# Mutating an antibody Fv against a DUF3861 domain

The target is a DUF3861 domain-containing protein from Pleomorphomonas, possibly one domain of it: MPNAKENILAKHRFRVTVDAVPEAAERPLSFEFDSHDDLIALADRLGKTGDDDLLFLVGLKLFGEALLARRDDPLFKDFRPHFGELMKAIKGRRD

The starting binder is an antibody Fv: VH: DVQLQESGPGLVKPSQSLSLTCTVTGYSITSGYDWNWIRQFPGNELEWMGYISYRGDTKYNPSLKSRISITRDTSKNQFFLQLNPVTTEDTATYYCARAWSYPGLFDYWGQGTLVTVSA VL: DIKMTQSPSLMSASPGEKVTMTCSASSSLMAVYWYQQKPRSSPKPWIYLYGDLVSGVPARFSGSGSGTSYSLTISSMEAEDAATYYCQQADSTPLTFGAGTKLEIK

The two are predicted to dock like this:
Amino acid sequence: MPNAKENILAKHRFRVTVDAVPEAAERPLSFEFDSHDDLIALADRLGKTGDDDLLFLVGLKLFGEALLARRDDPLFKDFRPHFGELMKAIKGRRD
Amino acid sequence: DVQLQESGPGLVKPSQSLSLTCTVTGYSITSGYDWNWIRQFPGNELEWMGYISYRGDTKYNPSLKSRISITRDTSKNQFFLQLNPVTTEDTATYYCARAWSYPGLFDYWGQGTLVTVSA
Amino acid sequence: DIKMTQSPSLMSASPGEKVTMTCSASSSLMAVYWYQQKPRSSPKPWIYLYGDLVSGVPARFSGSGSGTSYSLTISSMEAEDAATYYCQQADSTPLTFGAGTKLEIK
């Protein structure tokens, strides 16, 4: 059953909306992006249900995607390895 | 089912131009991703040559700077490599490959085509 | 350009042995990616980002490391794992690869 298709990244597309509560904003923020992670399935697998857990998970994943998109930006040159260390530490705690 | 297939001459003389075509099926080259050329030398070393993005923007390895051109024909869903002039040091297997802009992983590769540069 | 150095260039292992190969970078990286290549085949994505296995890659594979030093480990060698493995950086352009580690089955 193995074939070349098993070695590719799946494409997932999400929308992020930031709106105010309890009174909705006149112009909430909204944007779409493609991800190599299924963020919703990941949250389900990790049992992330509280606001603090979702804030951390979603914030972390959005920032990581944004950081990768700015590959050559000198602002992040010295920071990038530290983000990598953080991600590996987080992954180790889930195991 | 995304497939990439290289085509072009397998033998080129020094000082001439190398021209290769990558034909993509199963995904439109204008819908996303970066469309790359990567070569593998006889000693198995891999070298990223450059890409044309889904928007048509190009980026090249500085080591190839004035010798390389990557273009596309969106109506045929093809992109092209031109390397001019070539020397025997350009003998390699040439791959086309699709990359995510982020994380920068090459997920689909063609089968590769050997190009020999000799007199 | 960020230079990627792989070691060893050639190694062999018996079925069931633990295999570890290394990849070092000329400057600190966020992550290192790995490809597997078998003879007469194109490279296949294998491990990316933070040690994440590409779909279909056996669980016996793992990626580890940080900064300038990274490794690929096979917990128990299988005959099908005989291949050449390349590491890659994507922290800056030009994207660069290591020279590869060829892994043979004993």

Residues are numbered sequentially along each chain, not by an antibody convention. All structures and changes in binding described here are computed, and none is measured.

The site on the target spans an N-terminal loop from Ala4 to Lys11, the strand residues Asp34 and Ser35 with neighbouring His36, and two helical stretches, Glu65 to Ala69 and Arg80 to Lys91, with Arg71 and Asp72 in a loop between them. CDR-H3 lies against target Leu9, His36 and Leu68, while the light chain reaches both the N-terminal loop and the helices. Each candidate is made from, and compared with, the best design so far, called the reference.

## 1. Heavy-chain G104H

Heavy-chain G104H leaves predicted binding about the same. Gly104 in CDR-H3 only grazes target Arg71, whereas histidine rests against it and forms a hydrogen bond. The added contact brings no evident benefit, and the starting design remains the reference.

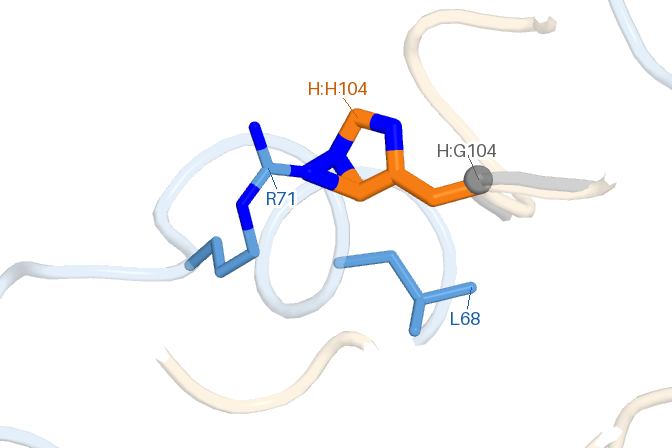
Heavy-chain G104H near target Leu68 and Arg71, with old side chains in gray, new ones in orange and target residues in blue. Only one of the repeated predictions is pictured each time, with dashes for its possible hydrogen bonds; the text counts only contacts that most of the models share.

## 2. Light-chain V54N

With light-chain V54N, the candidate is a poorer predicted binder. Val54 in CDR-L2 lies against target Asn7 and Ile8, and the asparagine variant cannot be placed reliably. A polar amide may suit the neighbourhood of Ile8 less well than a nonpolar group. Valine stays.

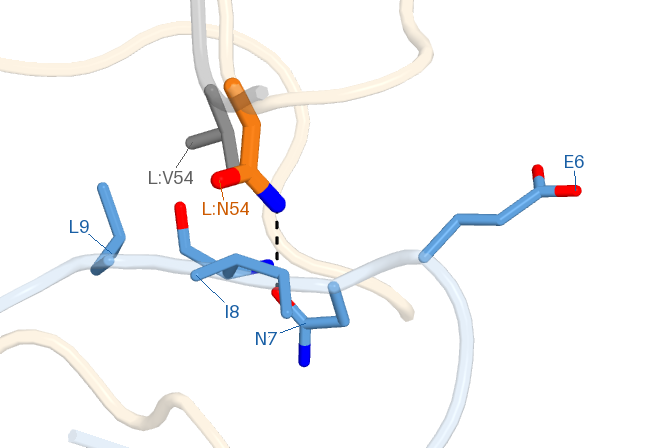
Light-chain V54N beside target Glu6, Asn7, Ile8 and Leu9.

## 3. Heavy-chain Y102W

Heavy-chain Y102W scores level with the reference. At this CDR-H3 position, both rings cover target Leu68 and Ala69. Although contacts appear elsewhere, including heavy-chain Pro103 with target Leu68, a larger aromatic surface seems to offer nothing extra, and tyrosine is retained.

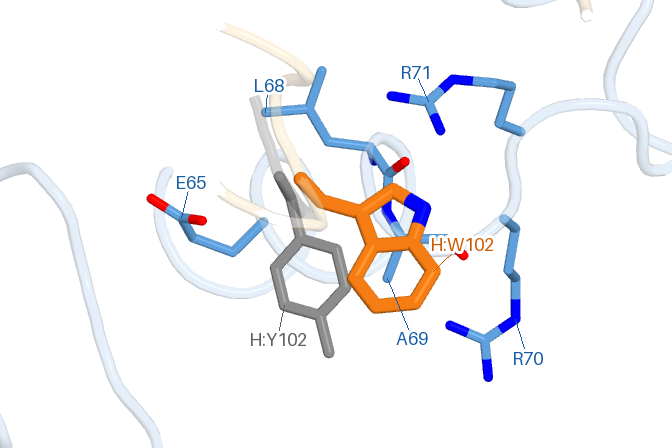
Heavy-chain Y102W with target Glu65, Leu68, Ala69, Arg70 and Arg71.

## 4. Heavy-chain D107W

Predicted binding is essentially unchanged by heavy-chain D107W, which is set aside. Asp107 in CDR-H3 hardly reaches target Ile8 and Leu9, while tryptophan leans on both. However, heavy-chain Leu105 and Tyr108 lose their contacts with that pair, and heavy-chain Ser101 loses its backbone hydrogen bond to target Arg71. The gains and losses plausibly cancel.

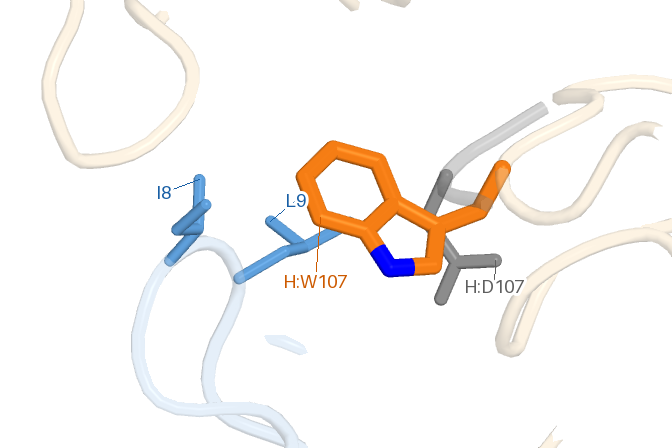
Heavy-chain D107W next to target Ile8 and Leu9.

## 5. Light-chain V54I

Light-chain V54I is neither a better nor a poorer predicted binder. Isoleucine keeps valine's contact with target Asn7 but gives up Ile8. Another branched, nonpolar side chain thus appears tolerable without being helpful, and the reference stands.

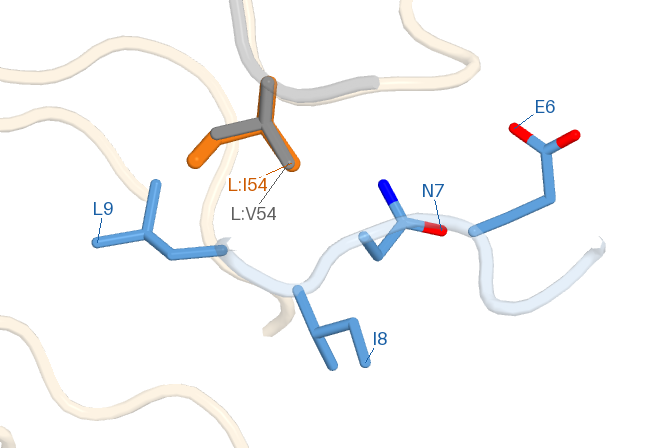
Light-chain V54I beside target Glu6, Asn7, Ile8 and Leu9.

## 6. Light-chain D52L

Light-chain D52L is predicted to weaken binding greatly and is discarded. Asp52 in CDR-L2 forms a salt bridge with target Lys91, which an uncharged leucine cannot reproduce. The variant has no dependable modelled arrangement, so the lost charge pair is a likely but unconfirmed cause.

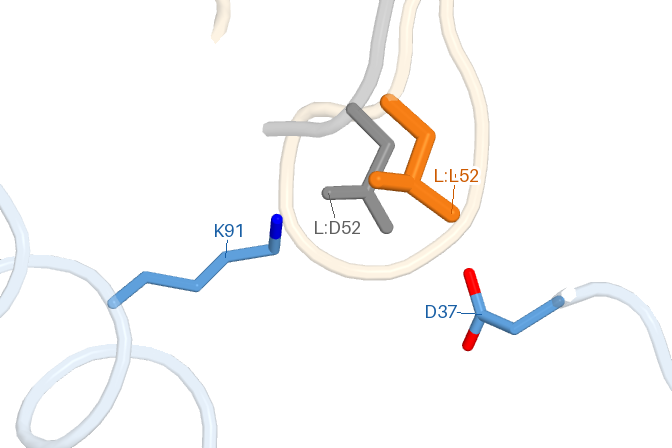
Light-chain D52L with target Asp37 and Lys91.

## 7. Light-chain V54M

Light-chain V54M scores above the reference and replaces it. Methionine keeps the contacts with target Asn7 and Ile8 and extends to Leu9. Elsewhere, light-chain Pro45 gains a backbone hydrogen bond to target Asn7, and heavy-chain Pro103 meets target Leu68. Taken with the asparagine and isoleucine results, this suggests that the position rewards a nonpolar side chain with length and flexibility.

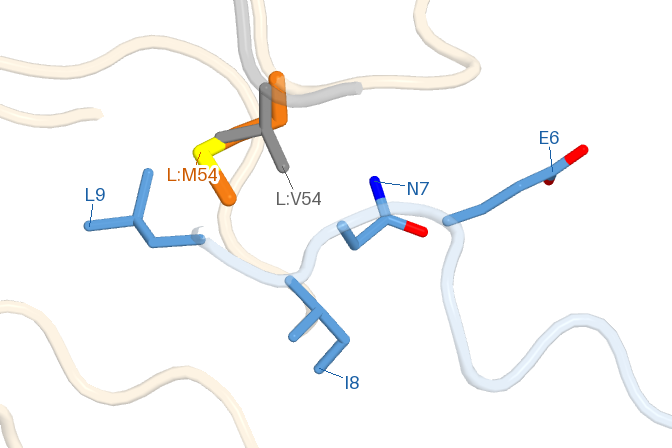
Light-chain V54M beside target Glu6, Asn7, Ile8 and Leu9.

## 8. Light-chain L29F/L49I/S92P

Light-chain L29F/L49I/S92P makes a far poorer predicted binder and is dropped. In the reference, Leu49 in CDR-L2 contacts target Leu68, while Leu29 in CDR-L1 skims target Pro81 and Ser92 in CDR-L3 skims target Arg71 and Asp72. The mutant's placement is too uncertain to interpret. Added bulk, altered branching or proline's backbone constraint could each be responsible.

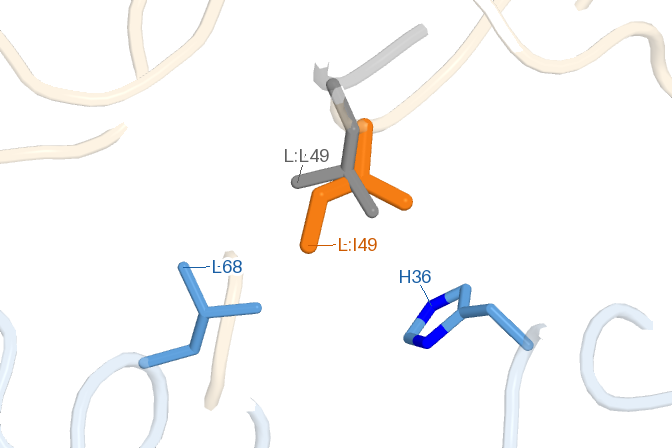
Light-chain L49I, one of the candidate's mutations, with target His36 and Leu68.

## 9. Light-chain S92H

Light-chain S92H makes no clear difference to predicted binding. Like serine, histidine only brushes target Arg71 and Asp72, and it approaches target Lys77 just as loosely. Heavy-chain Asp1 pairs with target Lys5 in this model, but the mutated position appears peripheral, and serine is kept.

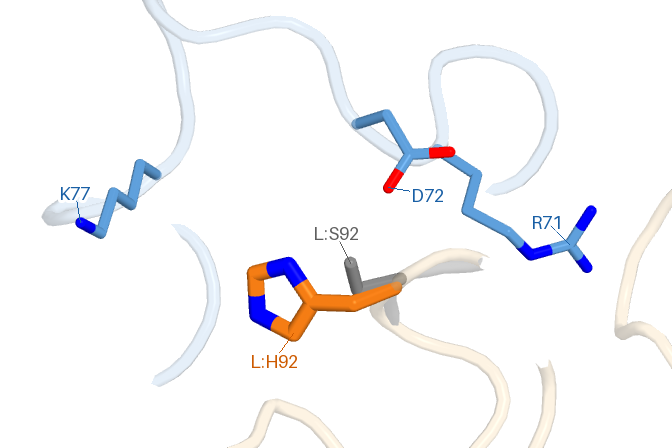
Light-chain S92H near target Arg71, Asp72 and Lys77.

## 10. Heavy-chain W100S/P103Y with light-chain S55I

Heavy-chain W100S/P103Y with light-chain S55I is predicted to strengthen binding and becomes the reference. In CDR-H3, Ser100 retains only target His36 from tryptophan's broad footprint, which included Leu9, Ala10, Lys11 and Ser35. Tyr103 preserves proline's contacts with target Leu9, His36 and Leu68 and adds a hydrogen bond to Glu65, a good use of a ring with a polar tip. In CDR-L2, Ile55 keeps the backbone hydrogen bond with target Asn7 and adds contact with Ala4 and Glu6. The backbone bond to target Arg71 also passes from heavy-chain Ser101 to Tyr102. No single mutation can be credited.

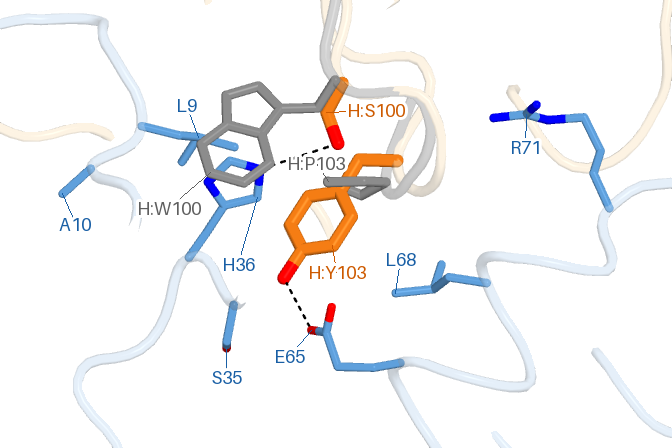
Heavy-chain W100S/P103Y with target Leu9, Ala10, Ser35, His36, Glu65, Leu68 and Arg71.

## 11. Light-chain D91A

Light-chain D91A scores far below the reference, so aspartate is retained. Asp91 in CDR-L3 forms a salt bridge with target Arg80, whereas alanine makes only glancing contact with target Arg71, Asp72 and Arg80. Losing the charge pair probably explains much of the drop, although the bridge between heavy-chain Asp1 and target Lys5 also disappears.

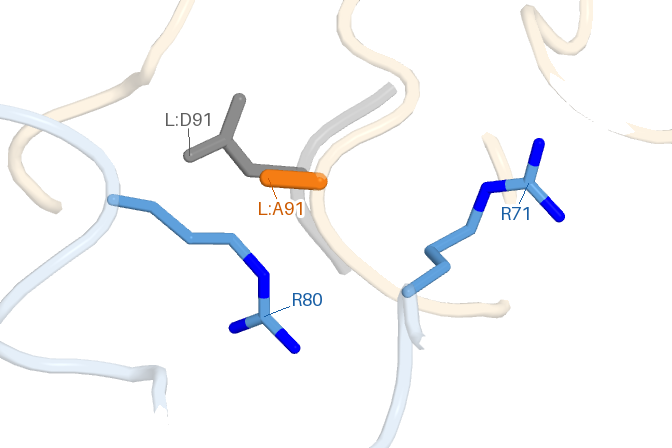
Light-chain D91A with target Arg71 and Arg80.

## 12. Heavy-chain Y102K

Heavy-chain Y102K yields a better predicted binder and is carried forward. Lysine preserves tyrosine's contacts with target Leu68 and Ala69 and its backbone bond to Arg71, while adding a salt bridge with Glu65 and a hydrogen bond to the Asp34 backbone. Heavy-chain Tyr103 and Asp107 gain hydrogen bonds to the backbones of target His36 and Leu9, respectively, though heavy-chain Ser100 loses touch with target His36. Lysine's hydrocarbon stem apparently does the ring's job while supplying a positive charge that tryptophan also lacks.

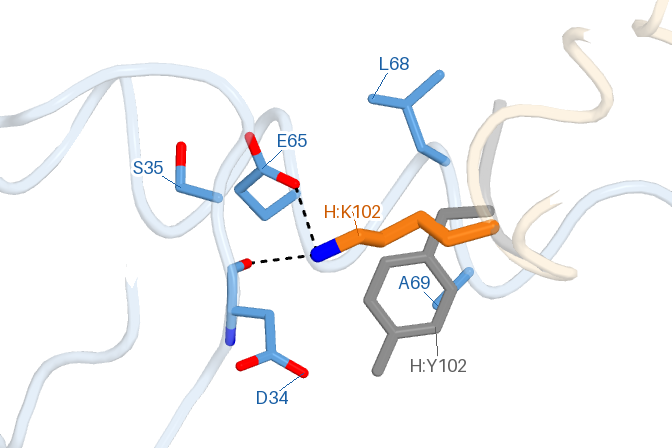
Heavy-chain Y102K with target Asp34, Ser35, Glu65, Leu68 and Ala69.

## 13. Light-chain L95V

Predicted binding weakens sharply with light-chain L95V, and leucine stays. Leu95 in CDR-L3 rests against target Arg71, but the shorter valine keeps no consistent contact with the target. Heavy-chain Asp107 also loses its hydrogen bond to the target Leu9 backbone. Leucine's reach seems to matter, perhaps by steadying the wider interface.

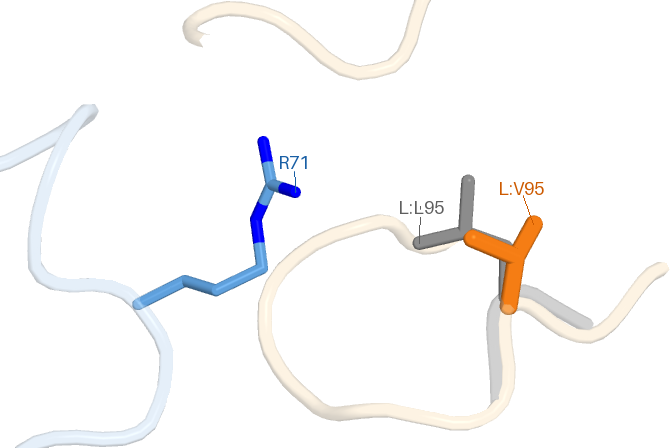
Light-chain L95V beside target Arg71.

## 14. Light-chain I55A

Light-chain I55A scores about the same as the reference, which is kept. Alanine gives up isoleucine's contacts with target Lys5 and Glu6 but retains Ala4 and the backbone hydrogen bond with Asn7. The extra bulk of isoleucine therefore seems to contribute little in this background.

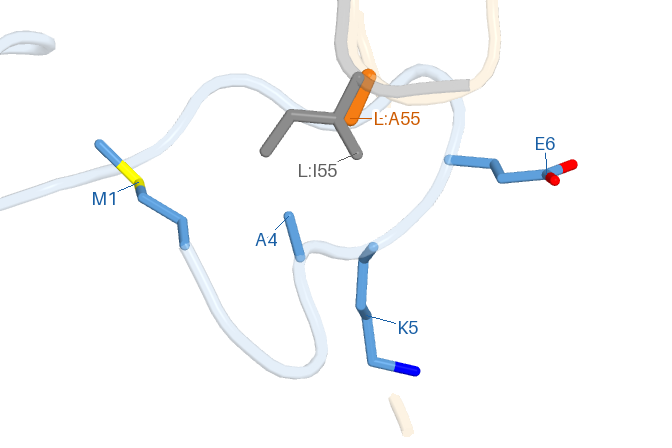
Light-chain I55A with target Met1, Ala4, Lys5 and Glu6.

## 15. Heavy-chain D107N

Heavy-chain D107N is predicted to weaken binding and is not adopted. In this reference, Asp107 contacts target Ile8 and accepts a hydrogen bond from the Leu9 backbone, whereas asparagine merely grazes target Asn7 and Leu9. Other contacts shift in both directions. A neutral amide is a weaker acceptor than a carboxylate, which may explain the loss. The tolerated tryptophan offered nonpolar contact instead, in a design where this hydrogen bond had not formed.

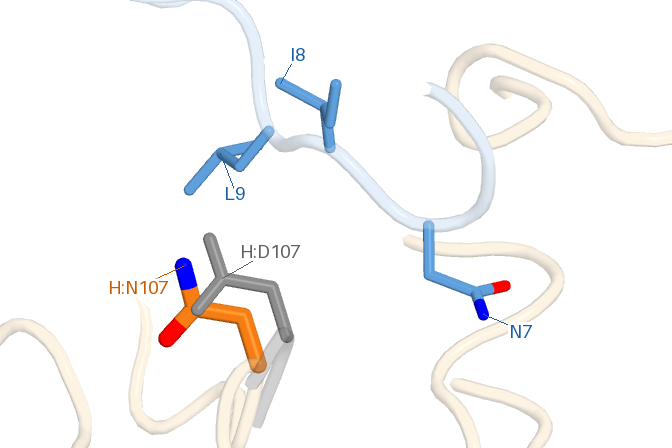
Heavy-chain D107N near target Asn7, Ile8 and Leu9.

## 16. Heavy-chain Y103I with light-chain M30F/I55S

Heavy-chain Y103I with light-chain M30F/I55S falls far below the reference in predicted binding and is rejected. Ile103 still meets target Leu9 and His36 but loses Leu68 and tyrosine's hydrogen bonds to Glu65 and the His36 backbone. In CDR-L1, Phe30 keeps methionine's contacts with target Leu68 and Arg80 but not Leu67 or Phe83. Ser55 loses the backbone bond with target Asn7 and scarcely reaches Glu6. With losses at every mutated position, the cause cannot be isolated.

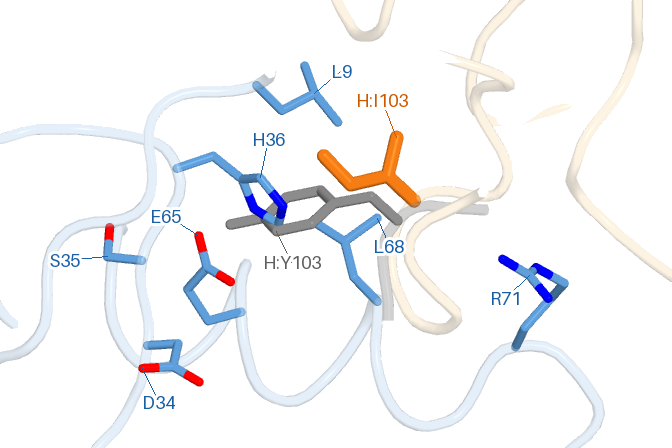
Heavy-chain Y103I with target Leu9, Asp34, Ser35, His36, Glu65, Leu68 and Arg71.

## 17. Heavy-chain G32D

Heavy-chain G32D is a better predicted binder and becomes the reference. Gly32 in CDR-H1 has no persistent contact with the target, while aspartate forms a salt bridge with target Lys11. The new carboxylate also lies close to the like charge of target Asp34, but the attraction appears to outweigh that repulsion.

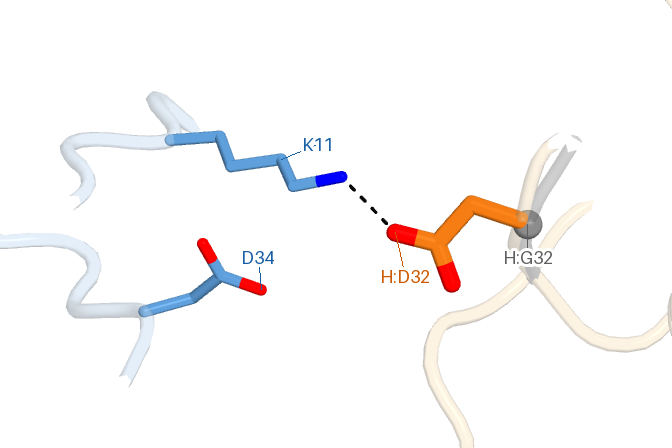
Heavy-chain G32D with target Lys11 and Asp34.

## The resulting design and the target's preferences

The best design carries heavy-chain G32D/W100S/Y102K/P103Y and light-chain V54M/S55I. It is a far better predicted binder than the starting Fv, and its interface is modelled with confidence.

Its sequence is: VH: DVQLQESGPGLVKPSQSLSLTCTVTGYSITSDYDWNWIRQFPGNELEWMGYISYRGDTKYNPSLKSRISITRDTSKNQFFLQLNPVTTEDTATYYCARASSKYGLFDYWGQGTLVTVSA VL: DIKMTQSPSLMSASPGEKVTMTCSASSSLMAVYWYQQKPRSSPKPWIYLYGDLMIGVPARFSGSGSGTSYSLTISSMEAEDAATYYCQQADSTPLTFGAGTKLEIK

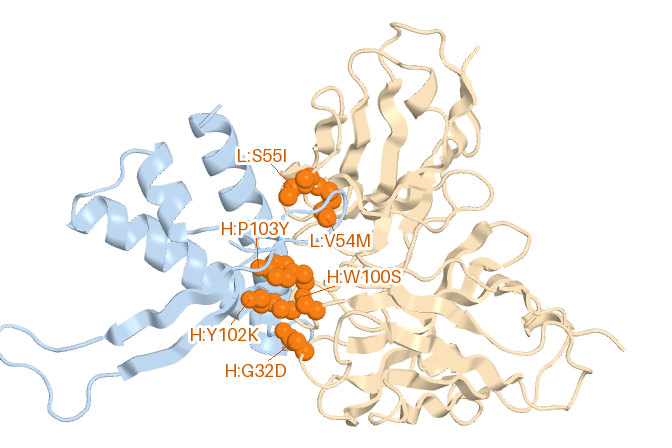
The whole final complex, with the target in pale blue, the binder in pale orange and side chains that differ from the start as orange spheres.

The predictions favor matching the target's charges: aspartates at light-chain 52 and 91 and heavy-chain 32, facing target Lys91, Arg80 and Lys11, and lysine at heavy-chain 102, facing target Glu65. They also favor keeping heavy-chain Asp107 once it bonds to the target Leu9 backbone.

Nonpolar contacts appear to depend on reach, with methionine preferred at light-chain 54 against target Ile8 and Leu9, and leucine at light-chain 95 against target Arg71. Heavy-chain Tyr103, spanning target Leu9, His36, Glu65 and Leu68, and light-chain Met30 and Leu49, beside target Leu68, also look worth preserving, although they are tested only in combinations.

The predictions argue against neutralizing the paired light-chain aspartates or heavy-chain Asp107, placing asparagine at light-chain 54, or shortening light-chain Leu95. Bulk alone earns no predicted gain at heavy-chain 102, 104 or 107 or light-chain 92. What this target seems to reward is a side chain with the length and charge to meet a particular partner.